# Reshaping a nanobody's interface with a pyocin knob domain

The target was a pyocin knob domain-containing protein from *Collinsella stercoris*: MKANEQKISLNDLTKTGLYTAFSPDNAPSEVKGSWVTVINIVLAGNVNFRSQILWSNNAAYGAYLRNCSSGSWSEWMRL

The starting binder was a 119-residue nanobody: QVKLQESGGGLVQPGESLTLSCAVSVRKSSLLLMGWYRQAPGKQREMVASITSDMTKSYLDSVKGRFTVSRDNTKNTVKLQMNSLKPEDTAIYYCNAILPDGGMLTAYWGQGTQVTVSS

In silico complex, binder last:
Amino acid sequence: MKANEQKISLNDLTKTGLYTAFSPDNAPSEVKGSWVTVINIVLAGNVNFRSQILWSNNAAYGAYLRNCSSGSWSEWMRL
Amino acid sequence: QVKLQESGGGLVQPGESLTLSCAVSVRKSSLLLMGWYRQAPGKQREMVASITSDMTKSYLDSVKGRFTVSRDNTKNTVKLQMNSLKPEDTAIYYCNAILPDGGMLTAYWGQGTQVTVSS
């Protein structure tokens, strides 16, 4: 998917890939209003098991990790 | 148990180079995101560079053009070539690897290696 200014939710990423997005929904509050880079990983080919690693171009706060297990997302953990 | 072993830190003068290396002790490396973080006194830890298993790289803006991350998937090593070092690069540098543990991606960290660039 091309990067664009459309509002997206990180909960809706269902394919493994590298994404960029502006202020997406369900991102850590620390990156609100920023462009973020997200690595989305679908584990074992099952969308109910996903992992996301995210960081912002506008802040040197490090990266954030969360996991989806059985359709439920954990909180973001700052790395 | 997963262990990360860093090497290559030291004391250098501005403009000099260092190469950091990190070996990850794991039998399988099926899904590894590897990278380098740094933490200076009084500051939060920040991501310096990351590299995926398919060699996609990302860098902190302030190090772009000076630092290069690379990995060897056969040896499960990640390296950071740091050129044109500046006093503001002074920090403890940590190796990071993300891999599956118990069905979830888990982050593992080295103990850190000091890089000091004299002012």

The site lay mostly on the target's strands. The nanobody's CDR loops met target S51, I53, W55 and N67, while its framework reached target W55, R78 and L79.

All structures and binding changes here were computed, not measured. Numbering is sequential along each chain, and every substitution was in the binder.

## 1. S50→V, S58→Y and A107→W

In CDR2, S58 rested against target W55 and S50 grazed it. In CDR3, A107 just reached target L65 and L79. With these substitutions included, the binder was predicted to underperform the starting design.

V50 and Y58 both met target W55, Y58 added target L18 and T37, and W107 covered target L65, M77 and L79. The pose shifted, however, suggesting that making room for the larger side chains compromised the overall fit.

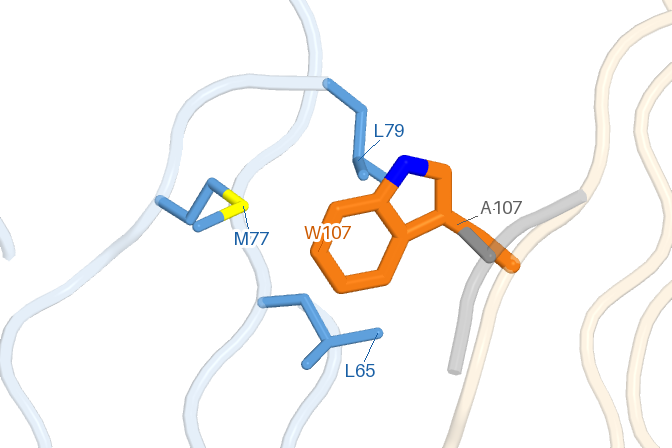
A107→W beside target L65, M77 and L79, with the old side chain gray, the new one orange and target residues blue. Each close-up shows one of several predicted models, with close polar atoms joined by dashes; the description keeps to bonds found in a majority of the models.

## 2. M104→Q and A107→M

In CDR3, M104 lay against target N67, and A107 skimmed target L65 and L79. When the binder underwent both substitutions, its complex was predicted to form far less readily than the starting one.

No reliable pose emerged. Glutamine's polar amide may have been a poor replacement for methionine's nonpolar surface, though the longer side chain at 107 could also have been responsible.

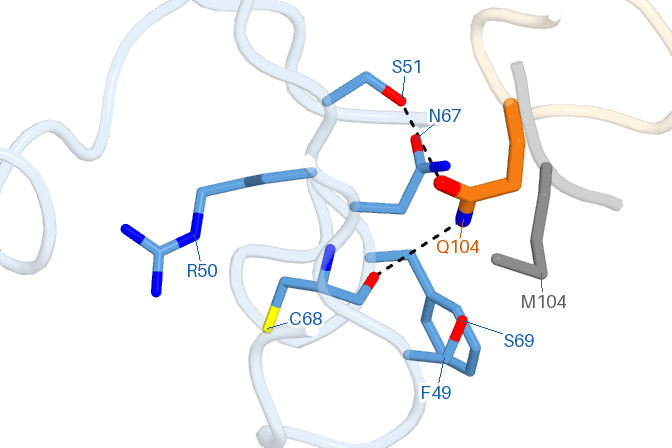
M104→Q near target F49, S51, N67 and S69.

## 3. L33→P and L105→I

L33 in CDR1 touched target I53. L105 in CDR3 sat against target S51 and made a backbone hydrogen bond to target N67. For this mutant, expected binding was far weaker than the starting design's.

The binder could not be placed with confidence. Proline may have distorted CDR1, and isoleucine, which branches close to the backbone, may have disturbed the hydrogen bond.

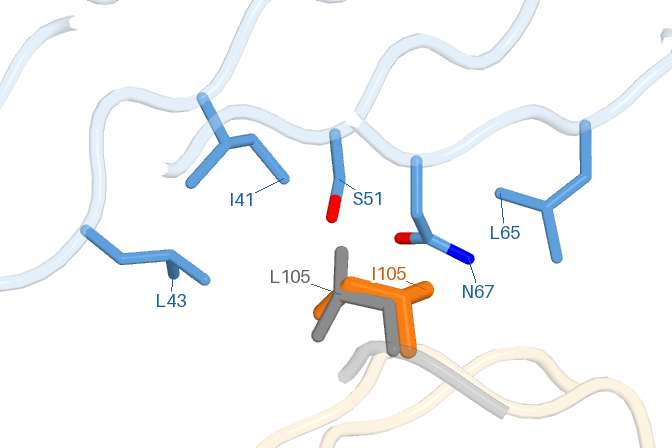
L105→I among target I41, S51, L65 and N67.

## 4. L33→Q and L105→P

The same leucines, which contacted target I53, S51 and N67, were replaced again. As long as it carried this pair, the binder was predicted to fall far short of the starting design.

Its pose was uncertain. Proline lacks a backbone NH and restricts the chain's shape, a plausible liability where the backbone bonded to the target. Glutamine would also have brought a polar group toward nonpolar target I53.

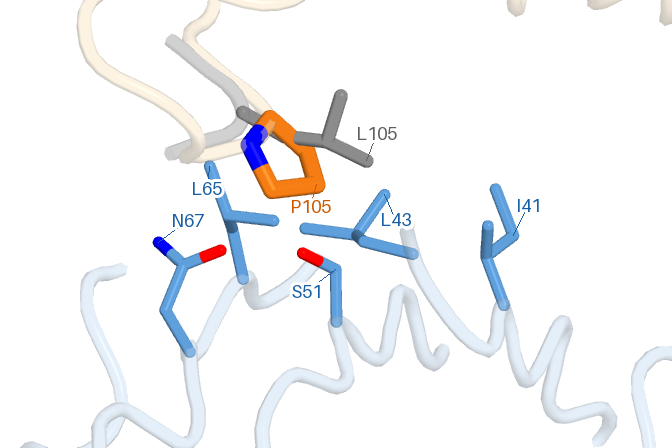
L105→P overlaid on the earlier pose, near target I41, S51 and N67.

## 5. L33→E and L105→V

Binder L33, beside target I53, became acidic, while L105, beside target S51 and N67, was shortened. After these changes, the modelled complex formed far less readily than the starting one.

There was no dependable structure to inspect. Burying a charge against isoleucine would probably be costly, and valine may have lacked leucine's reach.

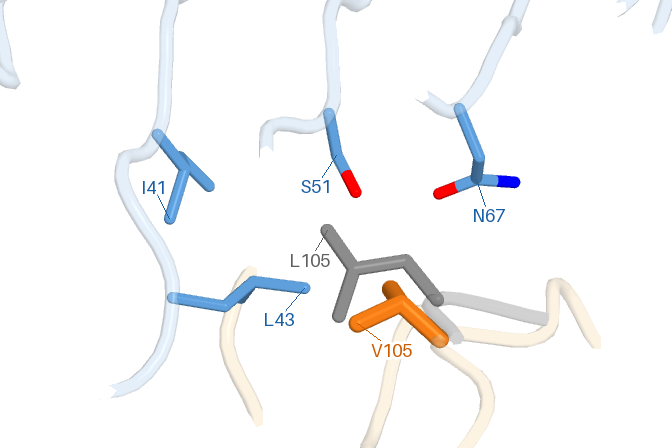
L105→V overlaid on the earlier pose, near target I41, L43, S51 and N67.

## 6. L31→F, I98→E and L105→F

L31 in CDR1 had no consistent partner. In CDR3, I98 leaned on target I53, and L105 met target S51 and N67. This mutant was expected to bind far more weakly than the starting design.

Its contacts were unresolved. Likely causes included a carboxylate at a hydrophobic contact and a rigid ring in the space leucine had occupied.

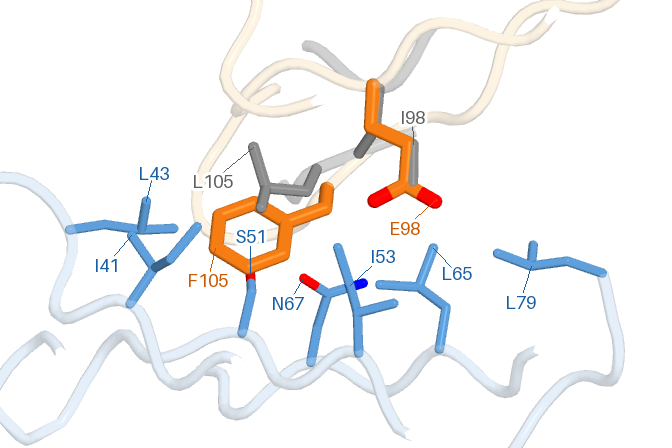
L105→F and I98→E overlaid on the earlier pose, near target S51, I53, L65 and N67.

## 7. L33→I, S50→D and G103→E

Binder L33 contacted target I53, while S50 and CDR3's G103 only brushed target W55 and L43, respectively. With all three substitutions, predicted binding fell far below the starting design's.

No clear pose was found. Two new negative charges near nonpolar target residues offered one explanation, although the altered branching at 33 could not be excluded.

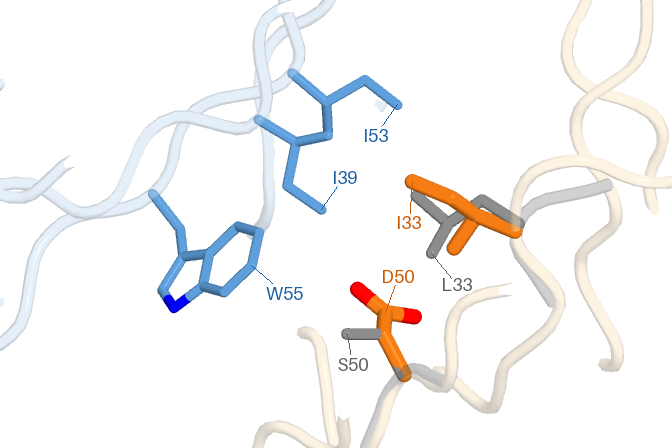
L33→I and S50→D overlaid on the earlier pose, near target I39, I53 and W55.

## 8. S58→L, T106→F and A107→P

Binder S58 touched target W55, T106 in CDR3 had no lasting contact, and A107 grazed target L65 and L79. Once the binder underwent these substitutions, its complex was predicted to form more readily. All three were carried forward in the best design so far.

L58 stayed on target W55, F106 lightly touched target L65, and P107 settled against target L65, M77 and L79. Proline may have filled this patch compactly while stiffening CDR3. Tryptophan had reached the same residues in mutant 1, so touching them was not enough, and L58 or F106 may have shared the credit.

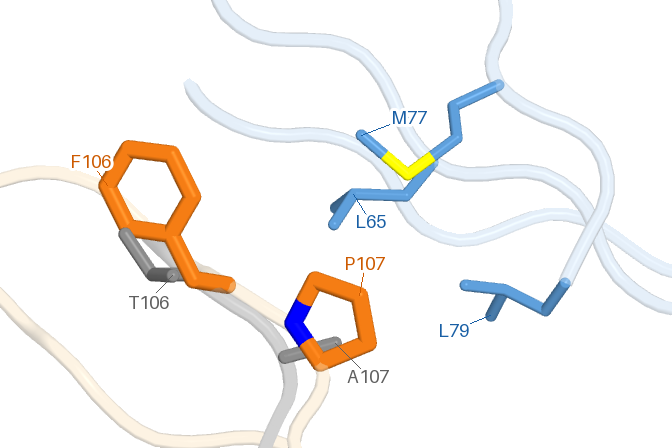
A107→P and T106→F beside target L65, M77 and L79.

## 9. L58→I, F106→Y and P107→F

Binder L58 lay on target W55, F106 skimmed target L65, and P107 occupied the target's L65, M77 and L79 patch. For this mutant, expected binding was far weaker than that of the best design so far.

The binder's placement was unreliable. Exchanging proline for a bulky aromatic was the most drastic change and may have cost CDR3 its shape.

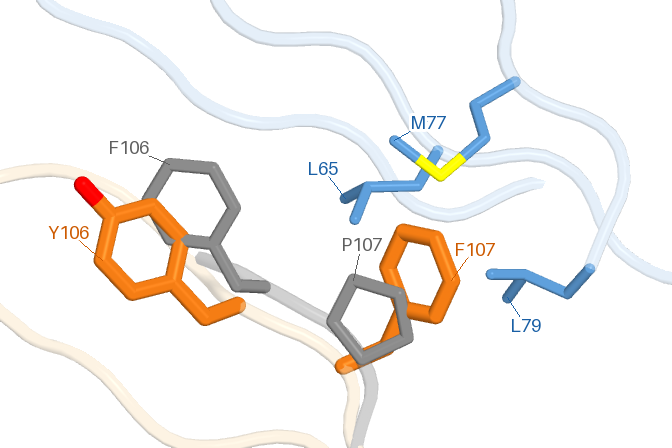
P107→F and F106→Y overlaid on the earlier pose, near target L65, M77 and L79.

## 10. L33→V and M104→L

Binder L33 touched target I53, and M104 now lay against target N67 and S69. With this pair included, the binder was predicted to outbind the best design so far, and both substitutions were kept.

V33 met target W55 instead of I53, and L104 retained target N67. Elsewhere, binder S50 closed onto target W55, and L105 gained a backbone hydrogen bond to target S51. Shorter side chains that remained hydrophobic may have let the loops sit closer.

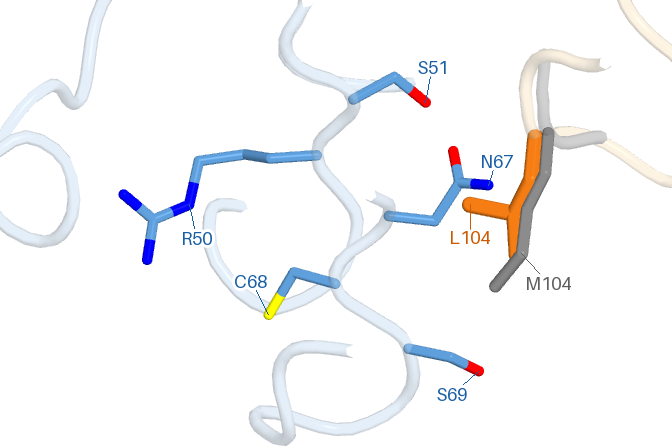
M104→L near target S51, N67 and S69.

## 11. V33→G and I98→D

Binder V33 rested on target W55, and I98 on target I53. When both were replaced, the complex was predicted to form far less readily than with the best design so far.

No trustworthy pose resulted. Glycine removed a side chain and aspartate introduced a charge, probably undoing hydrophobic packing on both target residues.

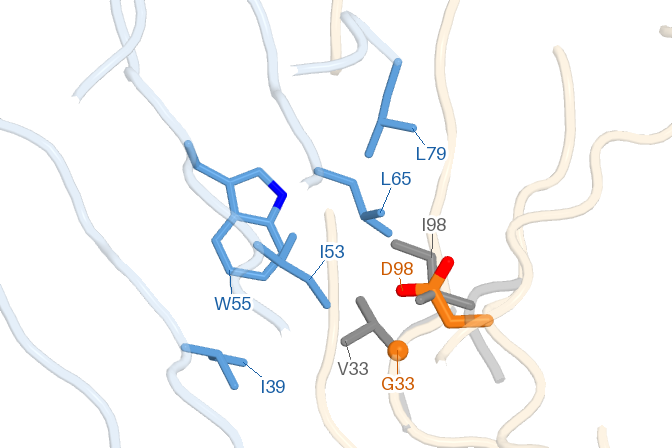
I98→D and V33→G overlaid on the earlier pose, near target I53, W55 and L65.

## 12. L58→T and L105→Q

Binder L58 contacted target W55. L105 pressed against target S51 and I53, with backbone hydrogen bonds to target S51 and N67. This mutant's expected binding was far weaker than that of the best design so far.

Its interface could not be defined. Glutamine can make the same backbone bonds as leucine, so the loss of nonpolar packing at either position seemed the likelier cause.

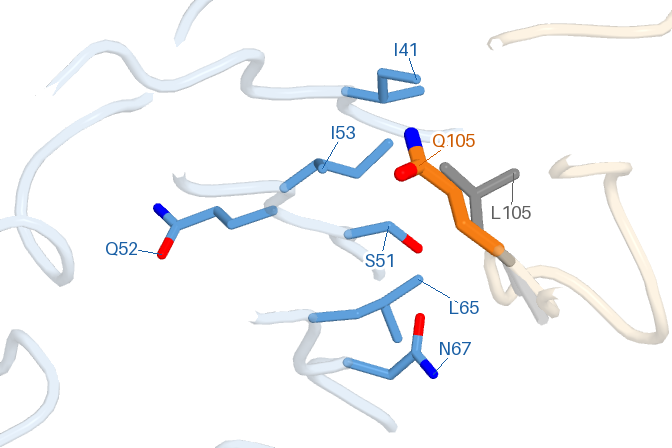
L105→Q overlaid on the earlier pose, near target I41, S51, I53 and N67.

## 13. L32→F, I98→L and P107→F

L32 in CDR1 grazed target I41, I98 met target I53, and P107 covered target L65, M77 and L79. Carrying these substitutions, the binder was predicted to trail the best design so far by a wide margin.

The pose was again doubtful. All three replacements were hydrophobic, which suggested that shape mattered too. P107→F also appeared in mutant 9, but was never tested alone.

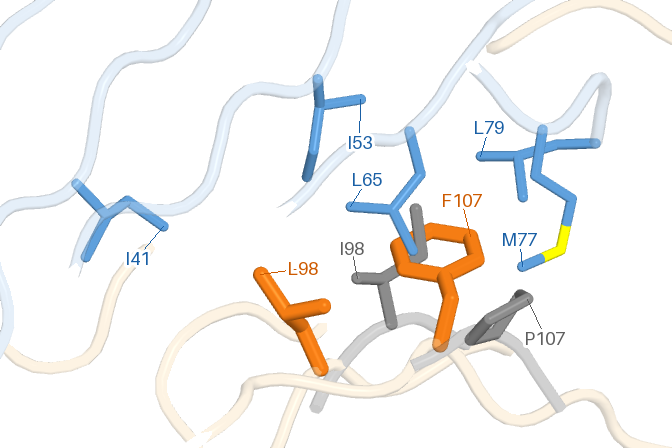
P107→F and I98→L near target I53, L65, M77 and L79.

## 14. Y59→F, I98→Y and G103→D

Y59 in CDR2 had no regular contact, I98 touched target I53, and G103 brushed target L43. After these substitutions, the modelled complex formed far less readily than with the best design so far.

F59 still lacked a steady partner, Y98 met target I53 and L79, and D103 lay against target F49. Binder V33 switched from target W55 to I53, Q44 hydrogen-bonded to target R78, and L58 reached target L18. These added contacts did not explain the drop, though stripping water from aspartate beside a nonpolar ring may have contributed.

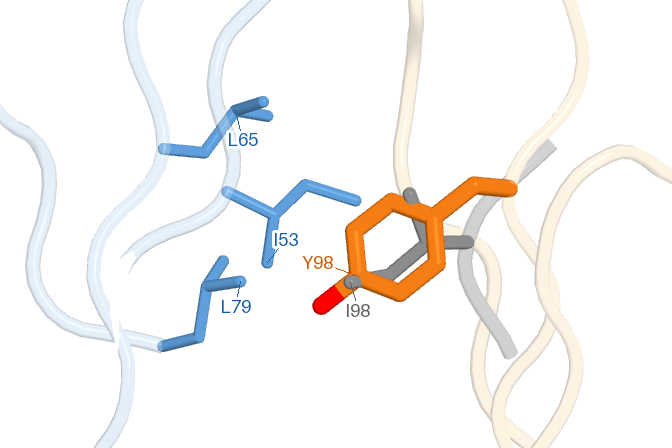
I98→Y beside target I53, L65 and L79.

## 15. L32→K, G103→Y and L105→D

Binder L32 and G103 lightly touched target I41 and L43, respectively, while L105 engaged target S51, I53 and N67. For this mutant, binding was expected to be far weaker than for the best design so far.

No convincing arrangement emerged. Charges near target I41 and I53 were a likely problem, leaving the tyrosine's effect unknown.

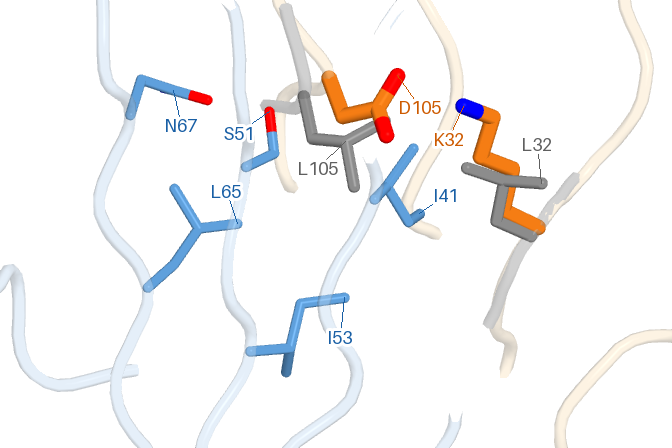
L105→D and L32→K overlaid on the earlier pose, near target I41, S51, I53 and N67.

## 16. L32→V and G103→L

Binder L32 made only glancing contact with target I41, as did G103 with target L43. With both substitutions in place, the binder was predicted to outbind the best design so far, and the pair was carried forward.

V32 nestled against target I41, and L103 against target A44 and F49. Binder V33 regained target I53, T52 reached target I39, and P100 met target L43. Leucine probably covered nonpolar surface that glycine could not, while the smaller valine may have eased the neighboring residues into place.

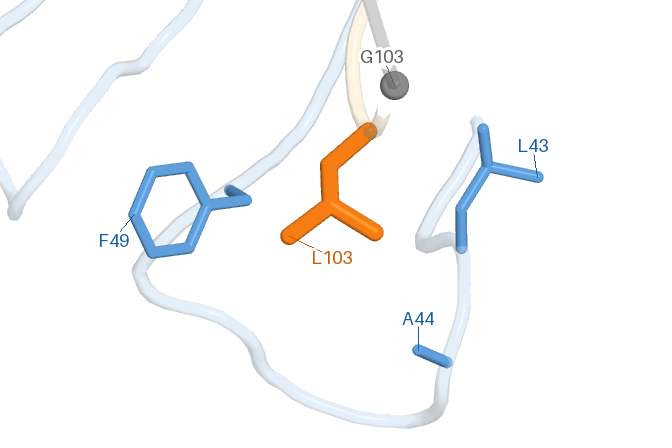
G103→L beside target L43, A44 and F49.

## 17. T52→V and P107→L

T52 in CDR2 touched target I39, and P107 sat on target L65, M77 and L79. When the binder underwent these changes, its complex was predicted to form less readily than with the best design so far.

V52 met target W55 instead, and L107 kept target M77 and L79 but lost L65. Binder I98 gained target L65 and L79, and M47 gained target G62. However, binder V33, Y37 and Q44 lost their packing against target W55, A63 and R78, respectively. Removing proline's constraint or threonine's hydroxyl may have unsettled the wider interface.

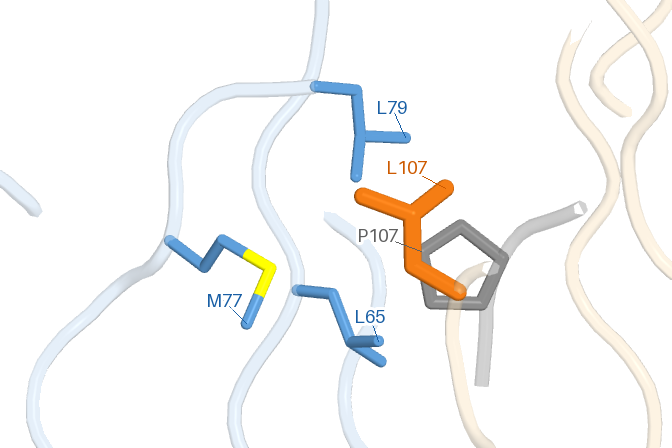
P107→L beside target L65, M77 and L79.

## What this target wants from a binder

The best design overall was mutant 16, predicted to bind far better than the start. It carried L32→V, L33→V, S58→L, G103→L, M104→L, T106→F and A107→P.

Its sequence was: QVKLQESGGGLVQPGESLTLSCAVSVRKSSLVVMGWYRQAPGKQREMVASITSDMTKLYLDSVKGRFTVSRDNTKNTVKLQMNSLKPEDTAIYYCNAILPDGLLLFPYWGQGTQVTVSS

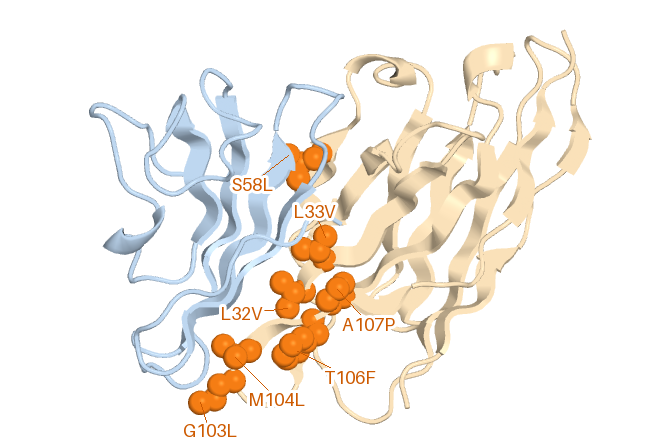
The whole final complex, with the target pale blue, the binder pale orange and side chains that differ from the start as orange spheres.

The predictions favored a hydrophobic CDR3. Binder L105 lay against target I41, S51 and I53 and made backbone hydrogen bonds to target S51 and N67, while I98 also covered target I53. Every mutant that replaced either fared far worse, even when the replacement was an isomer. Leucines at 103 and 104 together covered target A44, F49 and N67, and a compact proline at 107 suited target L65, M77 and L79.

Elsewhere, the predictions favored modest aliphatic side chains: valines at 32 and 33 against target I41, I53 and W55, and leucine at 58 against target W55, to which binder S50 hydrogen-bonded. Framework residues Y37, Q44, R45, M47 and W109, which were never varied, held target W55, A63, R78 and L79.

The predictions disfavored new charges facing this nonpolar surface, polar replacements for the contacting leucines, and larger side chains at 107. Because substitutions always came in groups, these preferences describe combinations more securely than any single residue.